Biochemist: We have two chains to work with, and the first is the target, an ACT domain-containing protein from an Armatimonadota bacterium: MARGVQLCVSLENKPGQLARVGAALARAKVNIEAISVVDTASGCLVRLVTSSSAKAKVALSKAGMPPMQQPVIVLRLLDAPGALAKVARKLSSARINIDYVYGSAAGTGKASLLVLGVDNIAKASAALKKI
The second is the starting binder, a nanobody of 122 residues: QVQLVESGGGSVQPGGSLRLSCVVSGYNIFLNGIGWFRQVPGKGLEWVSGIRRNNGRTYYADSVKGRFTISQDNAKNTVYLQMNSLKPEDTAMYYCAAGLQFSYDPEGYNYWGKGTQVTVSS

The predicted pose of the binder on its target:
């Protein structure tokens, strides 16, 4: 199943803001599986895929950082040459726009995590069923 | 707190026009996707149109292409849906929705208005 849940937290672009996110999740014993921080004209957006979106949502809300929830594609692929290209070709063939990609590399021969923001989650999930 | 308020619904005869407005209030600098959805009682939500606020790119369902126009006025934090050549099939509750990015799926949107009724009948 390629479908996953991303949490997004809007923060001011000031020292210490990301540490608040990390501390809240640590207190709830929630692991960050992938994170992306995007600087914008008005602040920063923190994108998270965690070990438990439900626990993360509660913890972040209690810390005064209520997150927005967004469906994303989450793939665990062997970190081999061409793996991302294959995913991108499948989505392009289905005429699905990829808005952003992030994740973590696990080294050659180990599974890497990819998180994809797409404009059509249902269609993207269908296109990627055989991966 | 982010709130979306639709207005401009009403009753019109076939062939008529209506303009819906969606006023976005409250601070959320990351809301780049605005979508219009509609729902007939007893059926699921149908995506109608959308716009990316940051670059103005627009999207339309095939069933409304050429008849509906989505636009924005960023100074007023308002998105419009101009609906021309209305048909009885366009009768529905119309909702605006806001999310971090444009999406064809209702699940891509975090904030929803209460809706405005559009009725097209003789």
């Amino acid at each position: 199943m390629a479908r996953g849940v991303q949490l997004c937290v809007s923060l001011e672009n000031k020292p210490g803001q990301l540490a608040r996110v990390g501390a809240a999740l640590a207190r709830a014993k929630v692991n960050i599986e992938a994170i992306s921080v995007v600087d914008t004209a008005s602040g920063c957006l923190v994108r998270l895929v965690t070990s438990s979106s439900a626990k993360a949502k509660v913890a972040l809300s209690k810390a005064g950082m209520p997150p927005m929830q967004q469906p994303v594609i989450v793939l665990r692929l062997l970190d081999a040459p061409g793996a991302l290209a294959k995913v991108a070709r499948k989505l392009s063939s289905a005429r699905i726009n990829i808005d952003y990609v992030y994740g973590s590399a696990a080294g050659t021969g180990k599974a890497s995590l990819l998180v994809l923001g797409v404009d059509n989650i249902a269609k993207a999930s269908a296109a990627l069923k055989k991966i | 707190q982010v709130q979306l308020v639709e207005s401009g619904g009403g009753s019109v005869q076939p062939g008529g026009s209506l303009r819906l407005s969606c006023v976005v209030s409250g601070y959320n600098i990351f809301l780049n996707g605005i979508g219009w959805f509609r729902q007939v009682p007893g059926k699921g939500l149908e995506w109608v149109s959308g716009i990316r606020r940051n670059n103005g790119r627009t999207y339309y369902a095939d069933s409304v292409k050429g008849r509906f126009t989505i636009s924005q006025d960023n100074a007023k934090n308002t998105v419009y849906l101009q609906m021309n050549s209305l048909k009885p099939e366009d009768t529905a509750m119309y909702y605006c929705a806001a999310g971090l990015q444009f999406s064809y799926d209702p699940e891509g949107y975090n904030y929803w208005g209460k809706g405005t009724q559009v009725t097209v009948s003789s």
Where does the nanobody sit?

Structural biologist: On strands and nearby loops of the target, plus the start of a helix at Ile121 and Ala122. From CDR1, the binder's Ile29 lies on the target's Ser42, and Phe30 covers Ser10, Thr40, Cys44 and Leu45. From CDR2, Arg52 forms a salt bridge with Asp99. CDR3 does the rest, from Leu100 to Tyr111. Binder numbering simply runs along the chain. The structures are computed, and so is every verdict on whether a change strengthens, weakens or preserves binding; nothing here is measured.

Biochemist: Take p.Phe30Gly with p.Gln101Phe. Phe30 covers that patch around Ser10 and Leu45, while Gln101, in CDR3, only grazes the target's Arg47, Gln70 and Asp99. How does the mutant compare with the start?

Structural biologist: It is expected to reduce affinity, so the start remains the running best. Gly30 has no steady contact with the target, whereas Phe101 gains Gln70 and Tyr100. Glycine has no side chain to cover the patch, which probably costs more than the new ring returns, though the two changes aren't separated.

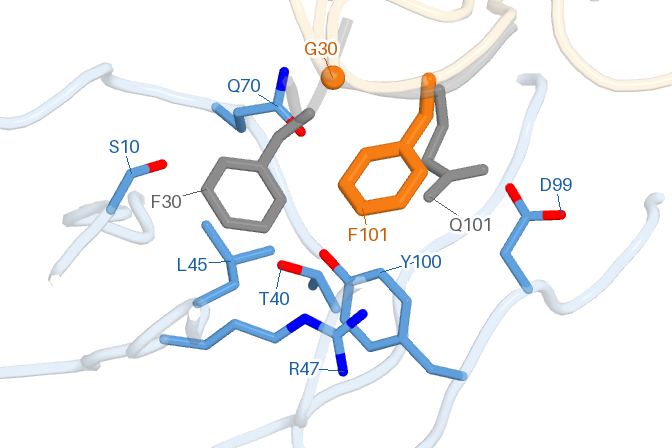
Close-up of p.Phe30Gly and p.Gln101Phe near target residues Ser10, Leu45, Gln70 and Tyr100, with the old side chains in gray, the new ones in orange and the target's residues in blue. Only one of the repeated predictions is pictured each time, with dashes for its possible hydrogen bonds; the discussion ignores those that don't recur across predictions.

Biochemist: Now p.Phe30Leu with p.Asp105Glu. Phe30 is as before. Asp105, in CDR3, has a side chain that hydrogen-bonds to the target's backbone at Ile121 and Ala122.

Structural biologist: This mutant is predicted to bind about as well as the start, and it isn't carried forward. Leu30 keeps Ser10 and Thr40 but loses Cys44 and Leu45. Glu105 keeps both backbone hydrogen bonds and also touches Asn120. Glutamate has the same acidic group on a longer chain, which may be why it can stand in here.

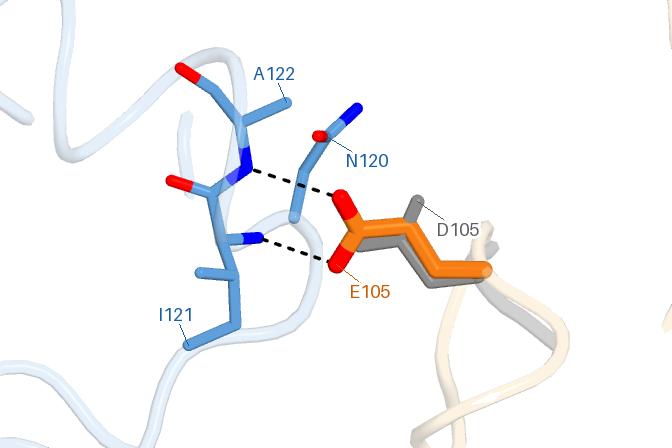
Close-up of p.Asp105Glu beside target residues Asn120, Ile121 and Ala122.

Biochemist: What about p.Leu100Tyr with p.Tyr104Arg? Leu100 sits on the target's Cys8, Met68 and Gln70. Tyr104 lies on Asp119 and Asn120 and shares a backbone-to-backbone hydrogen bond with Asp119.

Structural biologist: It is far inferior by the score, and the start stands. The predicted placement is too uncertain to read new contacts from. Tyrosine is bulkier and more polar than leucine, which may suit the Met68 area poorly, but the pair can't be untangled.

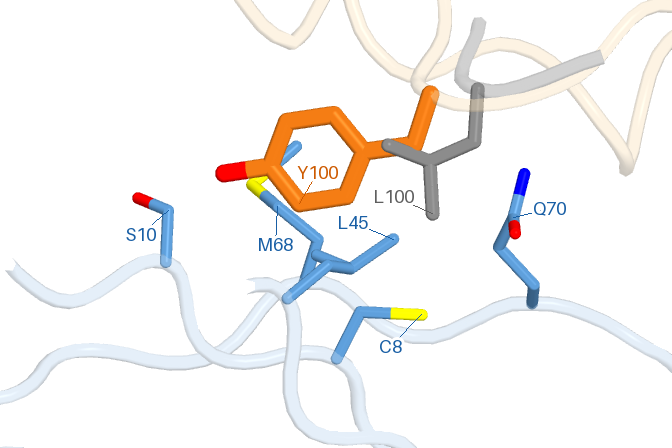
Close-up of p.Leu100Tyr near target residues Cys8, Met68 and Gln70.

Biochemist: p.Phe30Leu returns, now with p.Ser103Asp. Ser103, in CDR3, just brushes the target's Asp119.

Structural biologist: Affinity is expected to fall, and the running best is unchanged. Leu30 touches Cys8, Ser10 and Leu45. Asp103 reaches Asp119 and Asn120 and hydrogen-bonds to the backbone of Ile121, but the binder's Asp105 loses its own backbone hydrogen bonds to Ile121 and Ala122. Placing a negative charge beside the target's Asp119 is a likely drawback.

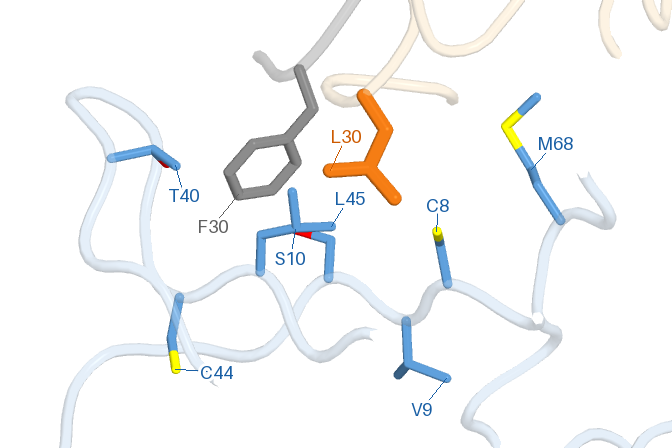
Close-up of p.Phe30Leu near target residues Cys8, Ser10, Thr40 and Leu45.

Biochemist: Next, p.Ile29Leu with p.Asp105Phe. Ile29 rests on the target's Ser42; Asp105 holds the backbone of Ile121 and Ala122.

Structural biologist: The score puts this mutant far below the start, which stays in place. No trustworthy contacts emerge for either new residue. Phenylalanine can't make the side-chain hydrogen bonds that aspartate makes, a plausible reason for the large loss.

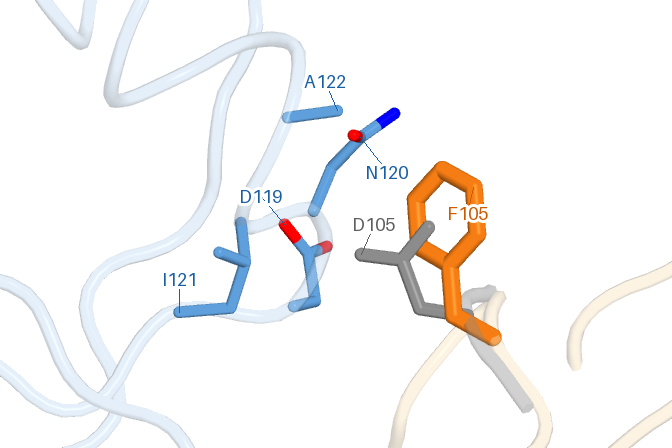
Close-up of p.Asp105Phe near target residues Asp119, Asn120, Ile121 and Ala122.

Biochemist: Consider p.Ser103Arg with p.Gly108Ala. Ser103 only brushes Asp119, and Gly108, also in CDR3, skims the target's Gln70 and Pro71.

Structural biologist: This one is superior by the score, and both changes carry forward in a new running best. Arg103 forms a salt bridge with the target's Asp99, hydrogen-bonds to the backbone of Val118 and lies on Val118 and Asp119. Ala108 now sits on Pro71. A positive charge facing acidic residues probably helps, but alanine's share is unknown.

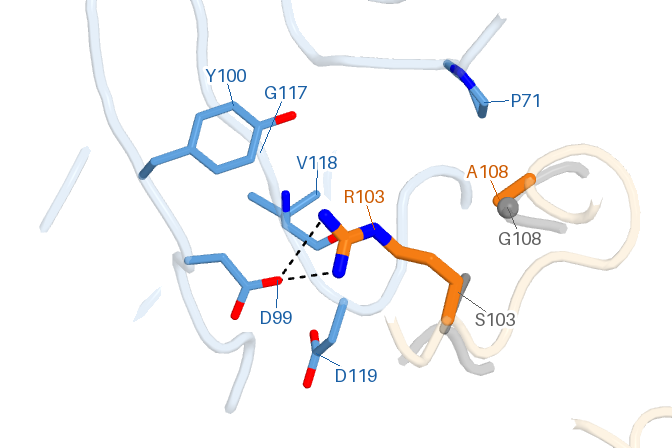
Close-up of p.Ser103Arg and p.Gly108Ala near target residues Pro71, Asp99, Val118 and Asp119.

Biochemist: On that background, p.Tyr104Arg comes with p.Ala108Phe. Tyr104 has its Asp119 and Asn120 contacts, and Ala108 has Pro71.

Structural biologist: A large loss of affinity is expected, so the running best holds. Arg104 finds no steady contact. Phe108 lies on Pro71 and Ile121, and its backbone hydrogen-bonds to Gln70, yet the binder's Arg52 loses its salt bridge with Asp99. The gains at 108 evidently don't make up for the losses elsewhere.

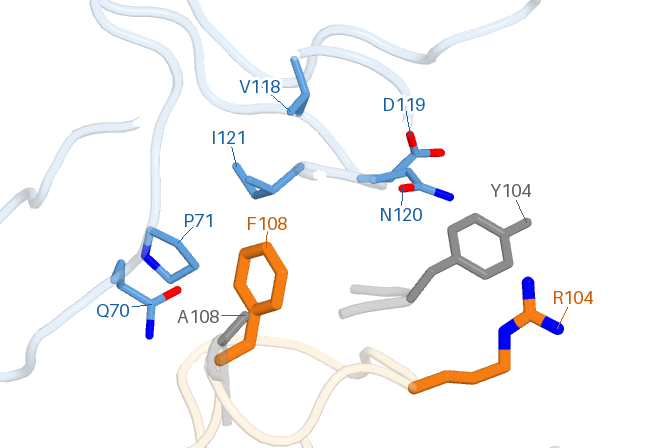
Close-up of p.Tyr104Arg and p.Ala108Phe near target residues Gln70, Pro71, Asp119 and Asn120.

Biochemist: Suppose Tyr104 becomes leucine instead: p.Tyr104Leu with p.Asp105Glu. Asp105 still bonds to the backbone of Ile121 and Ala122, and touches Asn120 as well.

Structural biologist: The mutant is again far inferior by the score and is dropped. Leu104 keeps the backbone hydrogen bond with Asp119 and touches Asn120, but no longer covers Asp119. Glu105 keeps its hydrogen bond at Ile121 and loses the one at Ala122. Leucine lacks tyrosine's ring and hydroxyl, which may matter, though the contacts alone don't account for so large a drop.

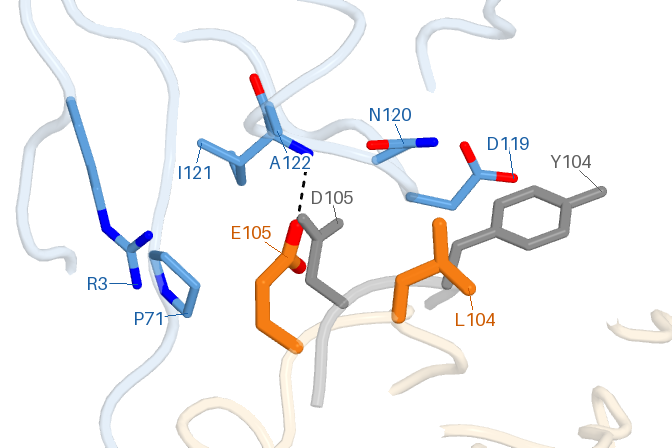
Close-up of p.Tyr104Leu and p.Asp105Glu near target residues Pro71, Asp119, Asn120 and Ile121.

Biochemist: And p.Ile29Leu with p.Asn110Gly? Ile29 is on Ser42. Asn110, late in CDR3, lies on the target's Met68, and its side chain hydrogen-bonds to the backbone of Gln69.

Structural biologist: It is expected to reduce affinity, leaving the running best as it was. Leu29 still touches Ser42, but Gly110 has no steady contact. The binder's Arg103 also swaps its salt bridge with Asp99 for a hydrogen bond to the backbone of Pro71. Glycine can't replace asparagine's side-chain hydrogen bond, the likelier source of the loss.

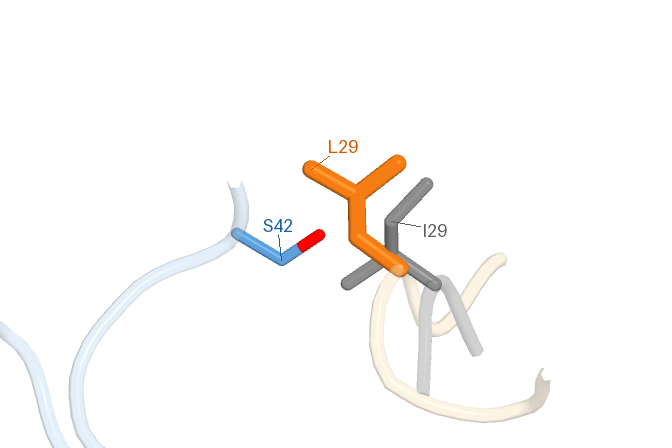
Close-up of p.Ile29Leu beside target residue Ser42.

Biochemist: Then p.Ile29Pro with p.Glu107Phe. Ile29 touches Ser42, while Glu107, in CDR3, forms a salt bridge with the target's Arg3.

Structural biologist: Here the score is far superior, and both changes join the running best. Pro29 keeps Ser42. Phe107 gives up the salt bridge but covers Arg3, Pro71, Ile121 and Ala122. A large aromatic side chain probably suits this mostly nonpolar patch better than a charged one, though proline's contribution isn't isolated.

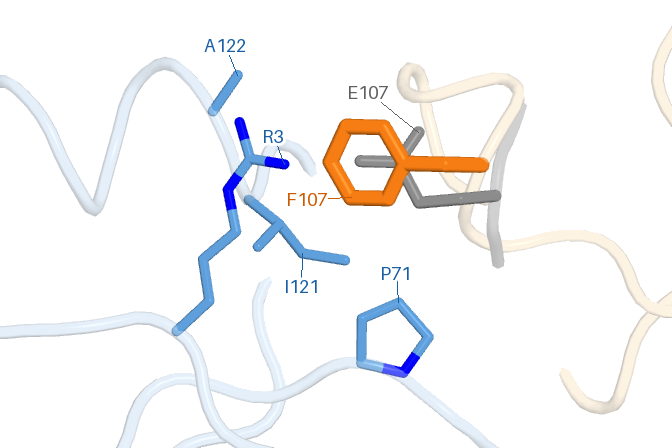
Close-up of p.Glu107Phe near target residues Arg3, Pro71, Ile121 and Ala122.

Biochemist: From there, p.Phe30Ile with p.Phe107Met. Phe30 now covers the target's Ser10, Ser42, Gly43 and Leu45, and Phe107 has the four contacts you just listed.

Structural biologist: That mutant is inferior by the score, and the running best keeps both phenylalanines. Ile30 holds only Ser10, and Met107 merely grazes Pro71. Both replacements are nonpolar, so the lost aromatic rings, with the surface they cover, look like the likely cause.

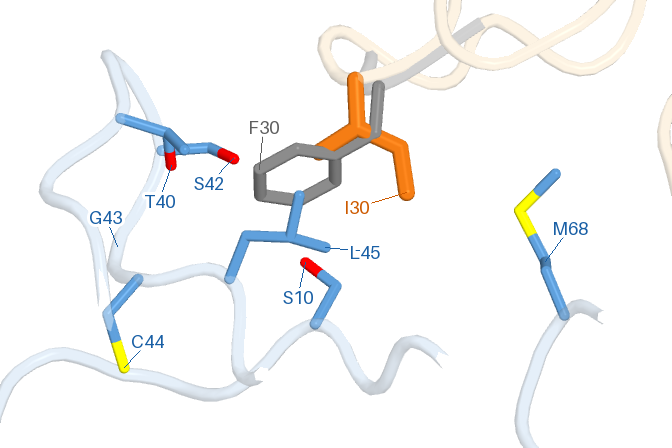
Close-up of p.Phe30Ile near target residues Ser10, Ser42, Gly43 and Leu45.

Biochemist: How about p.Arg52Tyr with p.Gln101Arg? Arg52 is salt-bridged to Asp99, and Gln101 grazes that same residue.

Structural biologist: Affinity is expected to drop sharply, and neither change is kept. The modelled pose is too doubtful to show what the new residues touch. Tyrosine has no positive charge for Asp99, and an arginine at 101 doesn't appear to compensate.

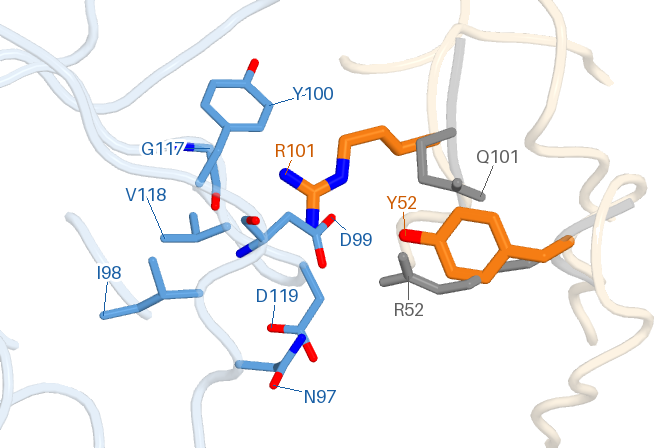
Close-up of p.Arg52Tyr and p.Gln101Arg near target residues Asp99, Tyr100 and Val118, with the mutant laid onto the earlier design's pose.

Biochemist: Try p.Leu100Ser with p.Asp105Phe. Leu100 sits on Cys8, Met68 and Gln70, and Asp105 holds the backbone of Ile121 and Ala122.

Structural biologist: By the score it is far worse than the running best, which stays. Its contacts can't be read with confidence. Serine is small and polar where leucine offered nonpolar bulk, and phenylalanine again lacks aspartate's hydrogen bonds; either could contribute.

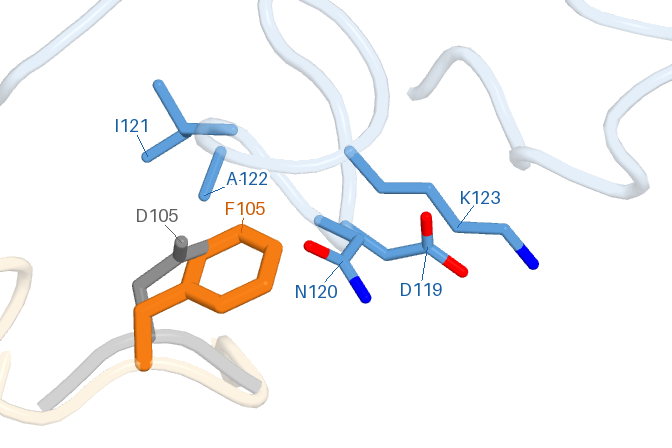
Close-up of p.Asp105Phe near target residues Asp119, Asn120, Ile121 and Ala122, with the mutant laid onto the earlier design's pose.

Biochemist: p.Arg52Lys keeps the positive charge at 52. It comes with p.Tyr104Arg, which replaces the tyrosine on Asp119 and Asn120.

Structural biologist: The prediction is a large loss of affinity, and the running best is retained. With no dependable pose, the contacts explain little. Arginine at 104 has accompanied a steep drop each time, so lysine at 52 can't be judged from this pair.

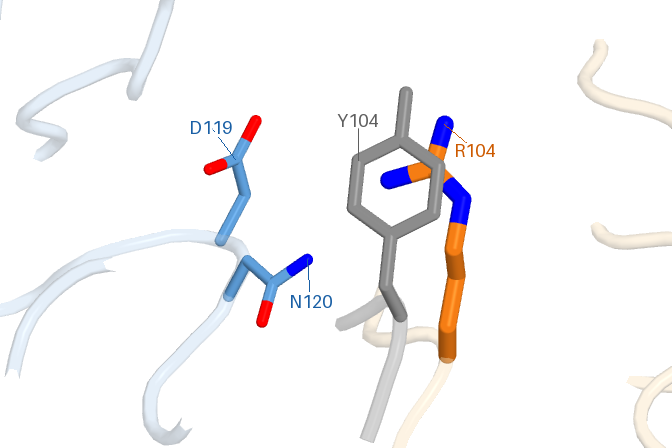
Close-up of p.Tyr104Arg near target residues Asp119 and Asn120.

Biochemist: What of p.Arg103Pro with p.Tyr104Trp? Arg103 has its salt bridge with Asp99 and its hydrogen bond to the backbone of Val118; Tyr104 is beside it.

Structural biologist: It is far inferior by the score, and both original residues stay. The placement is again unreliable. Proline has no charge to offer Asp99, which probably hurts, while the effect of tryptophan alone remains open.

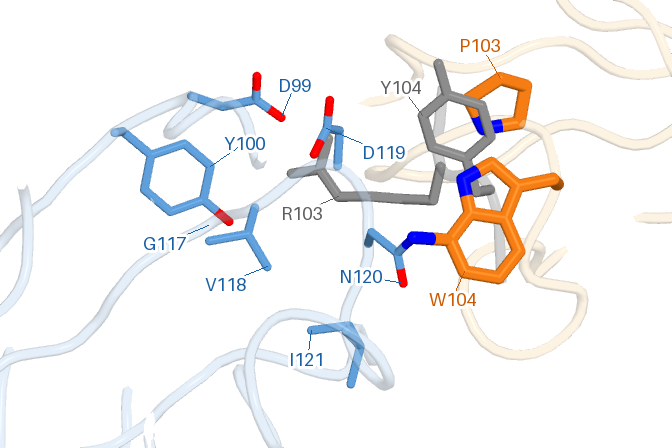
Close-up of p.Arg103Pro and p.Tyr104Trp near target residues Asp99, Val118, Asp119 and Asn120.

Biochemist: And p.Gln101Leu with p.Tyr104Ile? Gln101 only grazes Asp99, and Tyr104 keeps its usual contacts with Asp119 and Asn120.

Structural biologist: This mutant, too, is expected to reduce affinity greatly, so the running best is unchanged. No contacts can be assigned with confidence. Isoleucine lacks tyrosine's ring and hydroxyl, a possible reason, but leucine at 101 may add to the harm.

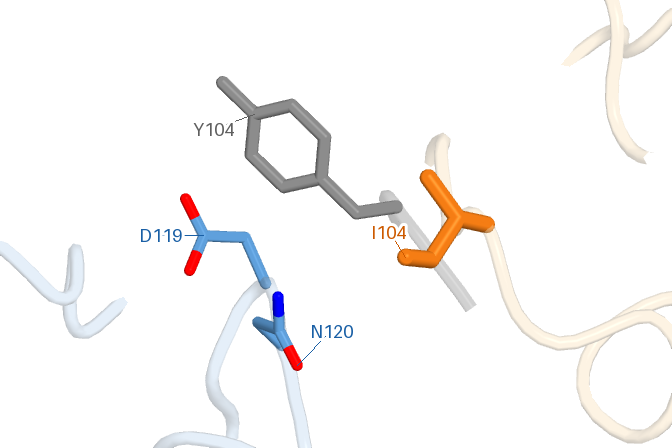
Close-up of p.Tyr104Ile near target residues Asp119 and Asn120.

Biochemist: So which design finishes as the best?

Structural biologist: The one carrying p.Ile29Pro, p.Ser103Arg, p.Glu107Phe and p.Gly108Ala, predicted to bind far better than the start, with a confidently modelled interface: QVQLVESGGGSVQPGGSLRLSCVVSGYNPFLNGIGWFRQVPGKGLEWVSGIRRNNGRTYYADSVKGRFTISQDNAKNTVYLQMNSLKPEDTAMYYCAAGLQFRYDPFAYNYWGKGTQVTVSS

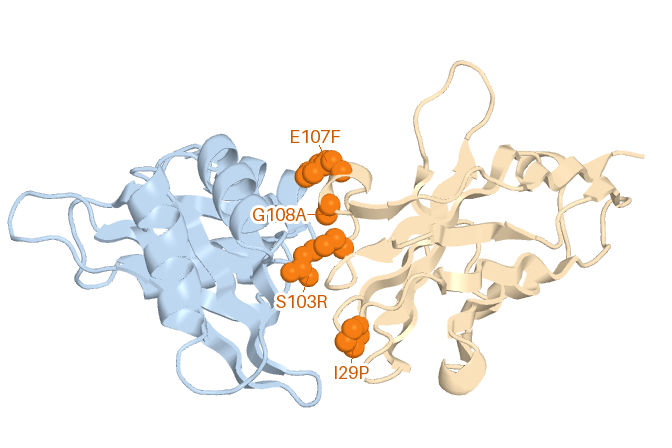
The whole final complex, with the target in pale blue, the binder in pale orange and the side chains that differ from the start as orange spheres.

Biochemist: What does this target want from a binder?

Structural biologist: The predictions favor a nonpolar CDR1 tip, with phenylalanine at 30 over the Ser10 and Leu45 patch. Leucine there is tolerated in one pairing but not another, and glycine and isoleucine appear only in weaker mutants. Proline at 29 is compatible with the best design, its own effect unproven.

The target's acidic Asp99 favors positive charge: arginine at 52 and at 103. Aspartate or proline at 103 appears only in mutants that lose.

In CDR3, keep leucine at 100 for the Met68 area, tyrosine at 104 for Asp119 and Asn120, and asparagine at 110 for Gln69. All five mutants that alter Tyr104 fall far behind, whether it becomes arginine, leucine, tryptophan or isoleucine, though always with a partner change. Position 105 needs an acid that can hydrogen-bond to the backbone at Ile121 and Ala122: aspartate is the safe choice, glutamate has mixed results, and phenylalanine goes with large losses.

At 107, a broad aromatic ring over Arg3, Pro71, Ile121 and Ala122 looks better than glutamate or methionine. Alanine at 108 fits against Pro71, while phenylalanine there is untested without a harmful partner. Gln101 does little itself, yet no replacement tried there comes with a gain.

The things to avoid, then, are negative charge near Asp119, lost side chains at 30 and 110, and swaps at 104. Since most changes came in pairs, treat these as predicted preferences, not proven rules.